# Shaping a minibinder for a nitroreductase domain-containing protein

The target is a nitroreductase domain-containing protein: MIRDLVIENRTCRRFYQDVTIERETLRELVDLARLSASGANRQPLKYILSCDPQKNALIVQCLGWAGALKDWTGPSEGERPSAHIIILGDTEIADSFFCDHGIAAQSILLGAREKGLGGCMHGSAKKDELSKALGIPPRYEILLVLSLGKPKEKVSLNLILDIAAPVTGPE

The starting binder is: QVSDFRLFIFIIDLDMDKEAFEILEQIYDKLRRNPKLAERVQKRYPDFDFDLFDDLTPEELEMAREILKALQ

Co-folded model of the target and the binder:
Amino acid sequence: MIRDLVIENRTCRRFYQDVTIERETLRELVDLARLSASGANRQPLKYILSCDPQKNALIVQCLGWAGALKDWTGPSEGERPSAHIIILGDTEIADSFFCDHGIAAQSILLGAREKGLGGCMHGSAKKDELSKALGIPPRYEILLVLSLGKPKEKVSLNLILDIAAPVTGPE
Amino acid sequence: QVSDFRLFIFIIDLDMDKEAFEILEQIYDKLRRNPKLAERVQKRYPDFDFDLFDDLTPEELEMAREILKALQ
């Protein structure tokens, strides 16, 4: 059920790094993003897929992990993501990408959760460094980076939903 | 919304041979501008997977060259 996927799709920042994700799995996730884009006749997004350890290492060096965990600099070796999807904006198609990358990212993360994977969305990355490290042409702007892997940490939806759930008779 | 399913998402593979990447980029640019052309190309080249630009076999690369030439 889609409701269960939304509930279960919690941000995950620690993974079993030795559990690999195949490139075909990443293509399937991007296909969900393609299918879920609506209303836009431009299709301004492009994607870089990484499941190679060397490329993963380059990407991880450019990511921020802090969020609400100020003292934490990210997962240790062995707990890092097994894959990444970089969402790019094609500046030859559009100057502004509005919500397109957010919609794409959510579709990818829900698809990952359905496959028993988890992920993290990075809105704050060292974009200039990452572009240089990967050799990304100036045509393509980094909009978001997604980290993916087999979750190593337990994450649950807050207790407010359990406590605040209405008691109704004729459900 | 005509042909939303026929606009391909170009997966960028920066480890791909530069000539191959440029061929695929040009194909994508032509097809995204003309959905009816994209539909015709898909029908004419049914064995070419327009969503698999990042793992082209030599046969797929040669077909991509043929497609680009036909689009010019």

All structures and binding effects described here are predictions, and none has been measured.

## The hydrophobic loop and the first helix

What happens when L14I moves a side-chain branch in the binder's loop closer to the backbone? The mutation is predicted to be harmless but no improvement, so the starting design remains the incumbent, the best so far. Leu14 rests against the target's Ile48, Leu134 and Ile136, whereas Ile14 meets Lys55 and Leu134. The binder's Phe21 also reaches target Pro137, so the gains may simply offset the losses.

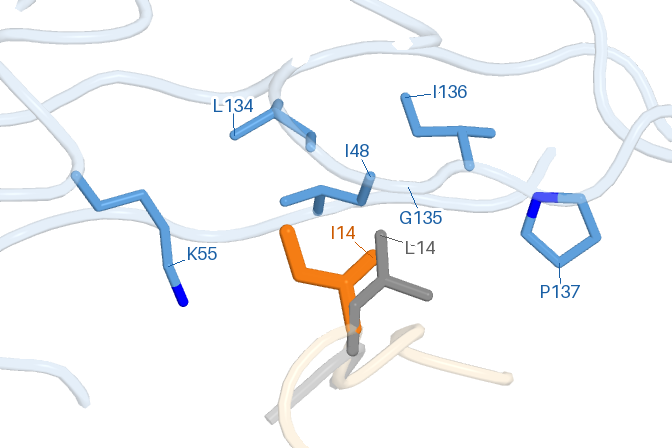
L14I near target Ile48, Lys55, Leu134 and Ile136, with the old side chain gray, the new one orange and target residues blue. In every panel, a dashed line is a polar contact in that particular model; only those that persist from model to model count as bonds in the text.

Can the first helix do without a glutamate, as in E25A? This is predicted to be harmful. The binder's Glu25 lies against target Arg139, forms a salt bridge with it and hydrogen-bonds to target Tyr140. Alanine can make neither polar interaction, which may be why the mutant cannot be placed reliably on the target.

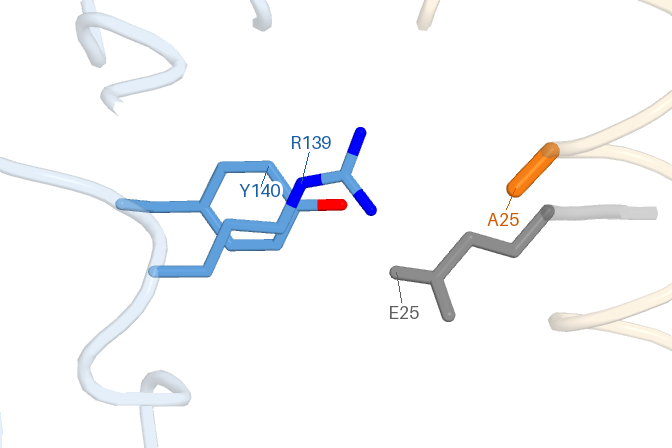
E25A beside target Arg139 and Tyr140.

Does exchanging isomers matter at I9L? The swap is predicted to be helpful, and this mutant becomes the incumbent. Leu9 touches the same target residues as Ile9: Val30, Arg34 and Tyr47. The gains appear nearby, where binder Ile11 reaches target Arg27 and binder Ile12 reaches target Leu88. Leucine's shape may let the loop settle more snugly.

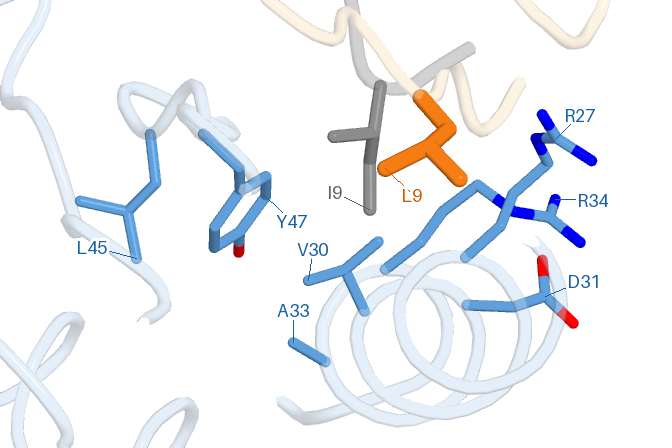
I9L among target Arg27, Val30, Arg34 and Tyr47.

What if I12K brings a charge into this loop? It is predicted to be very harmful. The binder's Ile12 nestles among target Lys46, Ile48, Leu88 and Tyr140, and its backbone hydrogen-bonds to that of target Tyr47. With lysine, no dependable binding arrangement emerges, plausibly because burying a charge in these largely nonpolar surroundings is costly.

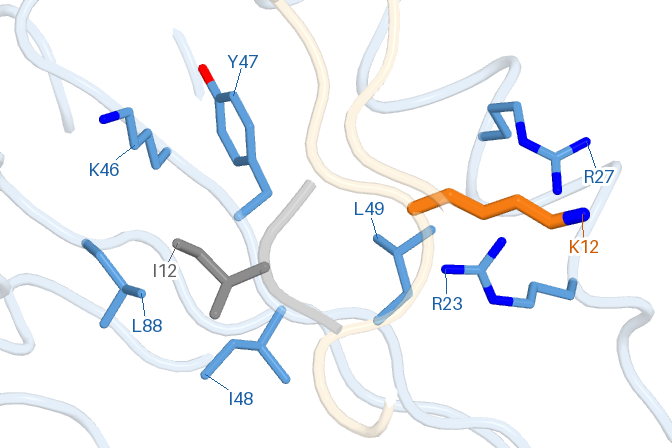
I12K laid onto the earlier design's pose, with target Lys46, Tyr47, Ile48 and Leu88.

How does a set of conservative mutations, F5Y+F10L+E25D+D29E, fare? Together they are predicted to be harmful. In the binder's loop, Tyr5 loses a faint contact with target Asn41 and Gln43, while Leu10 keeps target Lys46 and adds packing against Arg34 and Tyr47. In the helix, neither Asp25 nor Glu29 holds its salt bridge to target Arg139, and the hydrogen bond to target Tyr140 disappears. The helix is a likely culprit, though this mutant cannot separate the effects.

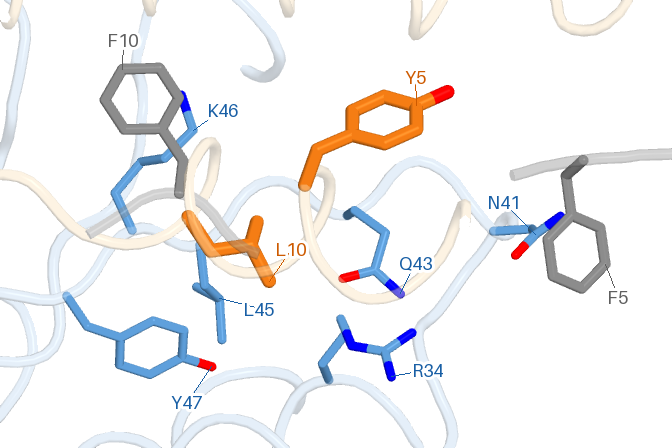
F10L and F5Y with target Arg34, Asn41, Gln43, Lys46 and Tyr47.

Could an acid replace the ring, as in F10D? The exchange is predicted to be harmful. Binder Asp10 keeps the backbone hydrogen bond to target Tyr47 and gains a salt bridge to target Arg34. However, the ring's contact with target Lys46 goes, and binder Ile11 leaves target Arg27. The new charge pair apparently does not repay the lost packing.

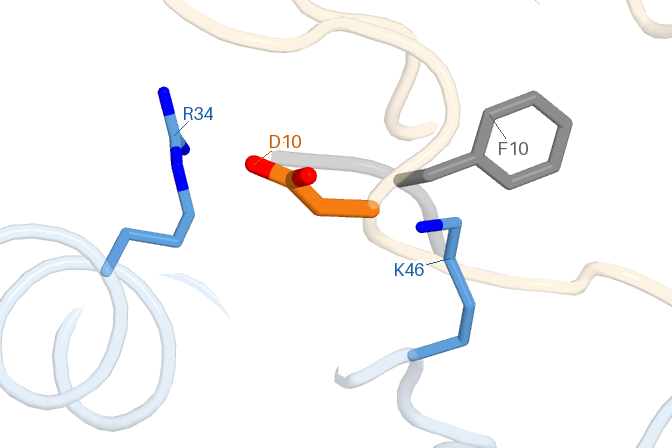
F10D with target Arg34 and Lys46.

What about a polar but uncharged side chain, with I12N? This mutation is predicted to be severely harmful. The binder shifts, and Asn12 lies against target Arg23, away from isoleucine's site. Binder Leu9 now pairs with the backbone of target Tyr47, while binder Ile11 moves from target Arg27 and Leu49 to Lys46. Taken with the lysine result, this suggests that losing isoleucine's hydrophobic fit is damaging even without a charge.

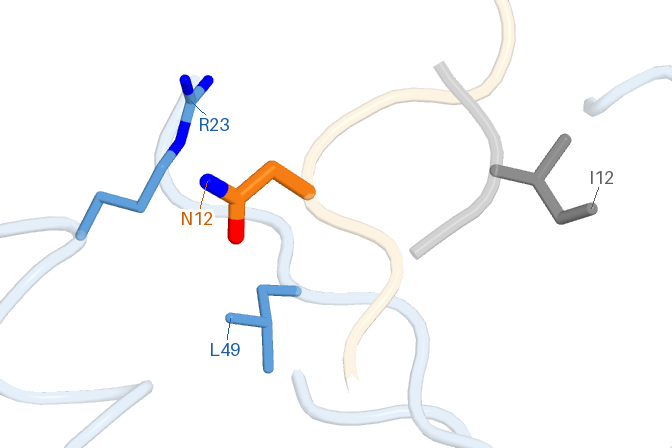
I12N near target Arg23 and Leu49, with the old binder laid onto the new pose.

## The loops facing target Arg27, Arg34 and Gln43

What comes of changing both contacting loops through L7R+F8M+L52R+T57S? The combination is predicted to be very helpful, and it joins I9L in the incumbent. Like Leu7, binder Arg7 touches target Gln43 and uses its backbone to bond with target Arg34, but it adds hydrogen bonds to target Asn41 and the Arg34 backbone. Binder Met8 and Arg52 only graze target Arg34 and Arg27, respectively, and Ser57 makes no lasting contact. Binder Phe10 loses its backbone bond to target Tyr47. The reach and hydrogen-bond donors of Arg7 offer the likeliest explanation, but that mutation is never tested alone.

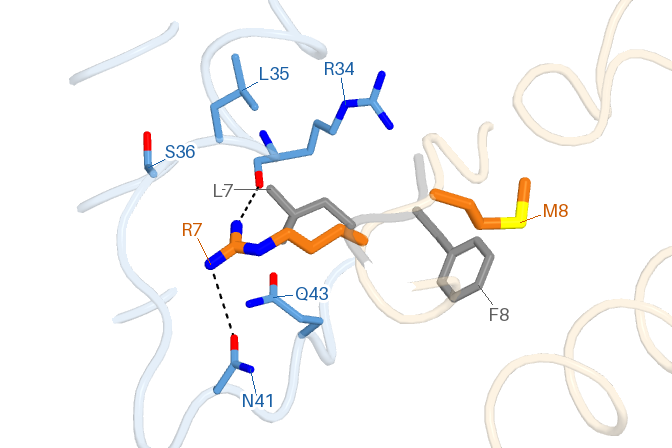
L7R and F8M with target Arg34, Leu35, Ser36, Asn41 and Gln43.

How does the interface respond when E25K+R32M+D54E+D55P rearranges its charges? The set is predicted to be strongly harmful. Binder Lys25 puts a positive charge beside target Arg139, probably turning attraction into repulsion. Binder Met32 still touches target Ile93, but Glu54 bridges only to target Arg27, losing Arg23, and Pro55 gives up a slight contact with Arg27. Binder Leu9 also leaves target Val30 and Arg34, so the damage may have several sources.

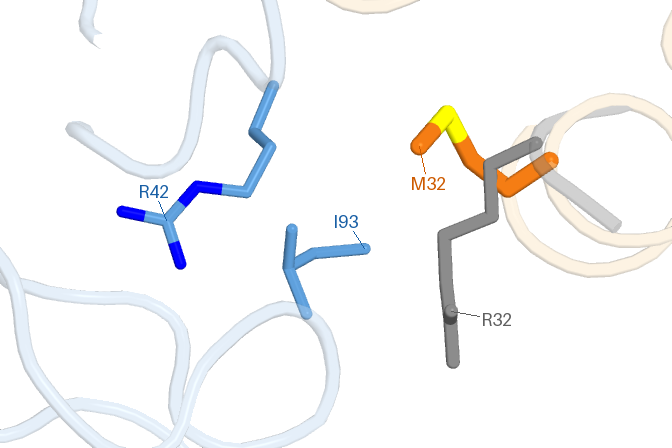
R32M near target Arg42 and Ile93, with the old binder laid onto the new pose.

And if loop and helix change together in I11Y+I12L+D29Q+R32V? This too is predicted to be very harmful. In the incumbent, Ile11 covers target Leu49, Ile12 fills its hydrophobic site, Asp29 pairs with target Arg139, and Arg32 leans on target Ile93. The mutant's placement is too uncertain to show what survives. Altered loop shape and a lost charge could both contribute.

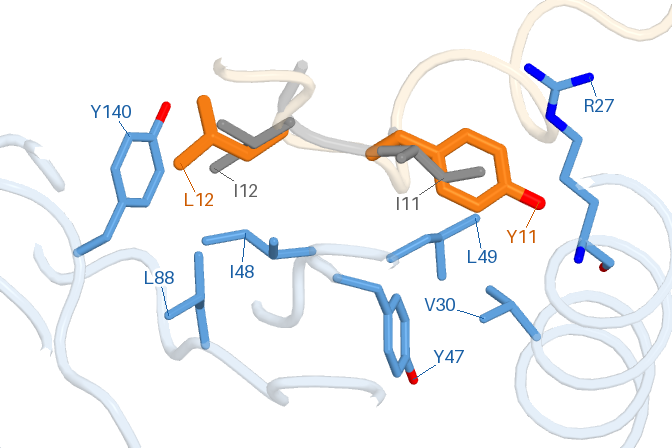
I12L and I11Y with target Tyr47, Ile48, Leu49, Leu88 and Tyr140.

Can a flexible hydrophobic chain stand in for a ring in F10M? Methionine is predicted to be harmful here. Binder Met10 regains the backbone hydrogen bond to target Tyr47 but loses the packing against target Lys46, and the backbone of binder Arg7 releases target Arg34. As with aspartate, the result suggests that the ring's broad contact with lysine is worth keeping.

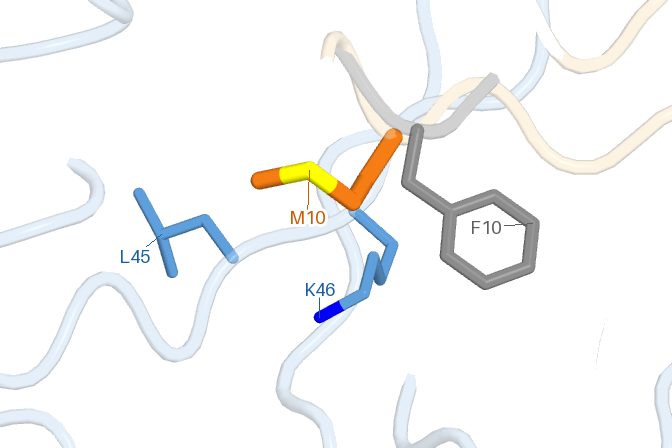
F10M beside target Leu45 and Lys46.

What does a large aromatic side chain do at R6W? It is predicted to be highly harmful. Binder Arg6 hydrogen-bonds to the backbone of target Asn41 and lies against target Gln43, whereas Trp6 finds no stable partner. The binder shifts, and its Arg7 loses hydrogen bonds to target Arg34 along with contact to Gln43. Arg6 may therefore help hold its neighbor against this polar patch.

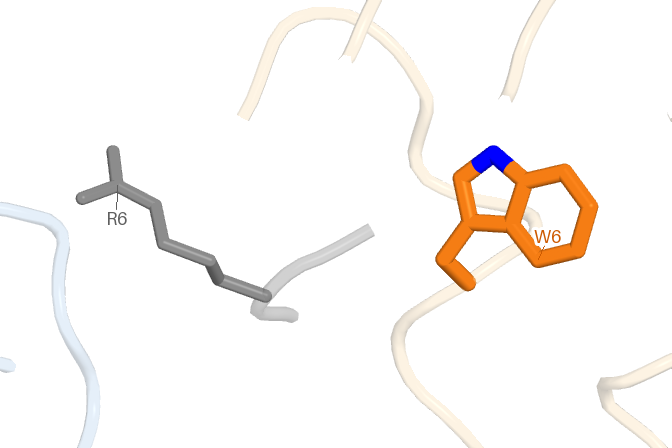
R6W with the old binder laid onto the new pose and no target residue close enough to draw.

## Around target Arg34, Lys46 and Arg139

Where does a scattered set, L14I+Y28M+R32Y+D51V, lead? The group is predicted to be harmful. Binder Ile14 keeps the incumbent's contacts, while Met28 still touches target Lys46 but lacks tyrosine's hydrogen bond to it. Binder Tyr32 keeps target Ile93 and bonds to the backbone of target Arg42, and Val51 trades a salt bridge with target Arg34 for packing. Since L14I alone is harmless in the starting design, suspicion falls on the others, perhaps the lost Tyr28 hydroxyl.

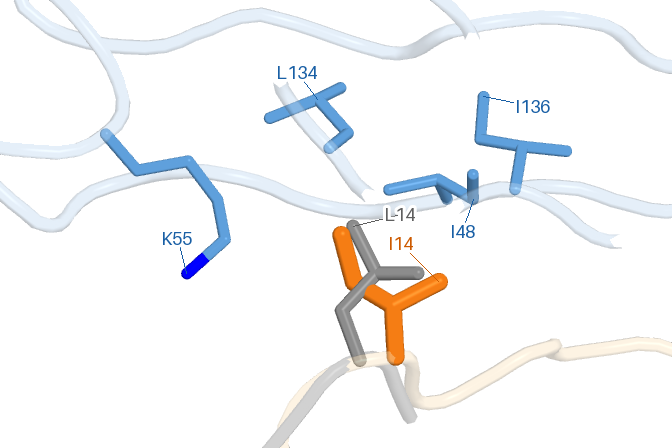
L14I among target Ile48, Lys55, Leu134 and Ile136.

What if D51N removes a charge while preserving size? The mutation is predicted to be helpful and enters the incumbent. Binder Asn51 rests against target Arg34 without aspartate's salt bridge. Elsewhere, the backbone of binder Arg7 loses its bond to that arginine, and binder Phe21 leaves target Tyr140. These contacts do not explain the improvement.

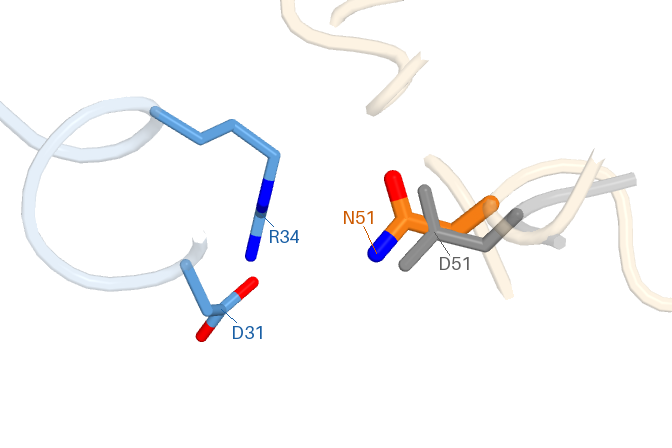
D51N near target Asp31 and Arg34.

And what if E25D preserves a charge while shortening the side chain? The shorter acid is predicted to be harmful. Binder Asp25 forms salt bridges with target Lys46 and Arg139, but loses glutamate's packing against Arg139 and its hydrogen bond to target Tyr140. It also sits near the negative charge of target Asp90, and binder Asp15 loses its bridge to target Lys55. Reach seems to matter here as well as charge.

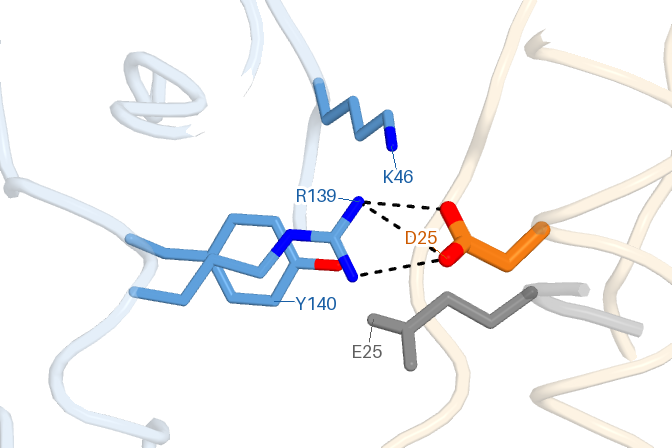
E25D with target Lys46, Arg139 and Tyr140.

## The whole interface

The best design carries L7R+F8M+I9L+D51N+L52R+T57S and is predicted to bind far better than the start, with a confidently modelled interface: QVSDFRRMLFIIDLDMDKEAFEILEQIYDKLRRNPKLAERVQKRYPDFDFNRFDDLSPEELEMAREILKALQ

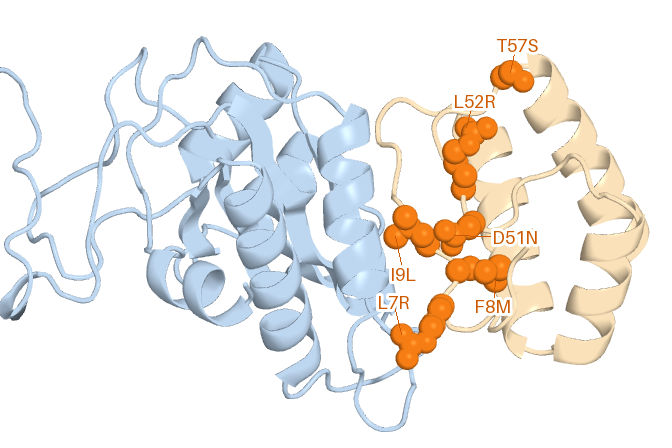
The final complex, with the target pale blue, the binder pale orange and side chains that differ from the start as orange spheres.

So what does this target want? The predictions favor a hydrophobic binder loop running along the target strand from Lys46 to Leu49. Binder Ile12 appears central, combining side-chain packing with a backbone bond to target Tyr47. Around it, the favored loop has Leu9, Phe10 and Ile11, with either leucine or isoleucine at position 14.

Beside that core, the predictions favor binder Arg6 and Arg7 near target Asn41 and Gln43, although the evidence for Arg7 comes from a combination. On the helix, Glu25 supplies the charge and length to engage target Arg139 and Tyr140, with Tyr28, Asp29 and Arg32 as plausible supports. Neutral Asn51 is preferred to aspartate beside target Arg34. The best design also retains salt bridges from Asp15 to target Lys55 and from Asp54 to target Arg23 and Arg27.

The predictions argue against polar or charged side chains at binder position 12, tryptophan at 6, giving up the ring at 10, and shortening or removing the acid at 25. They also caution against judging a mutation by an added salt bridge, which can come at the expense of a better fit.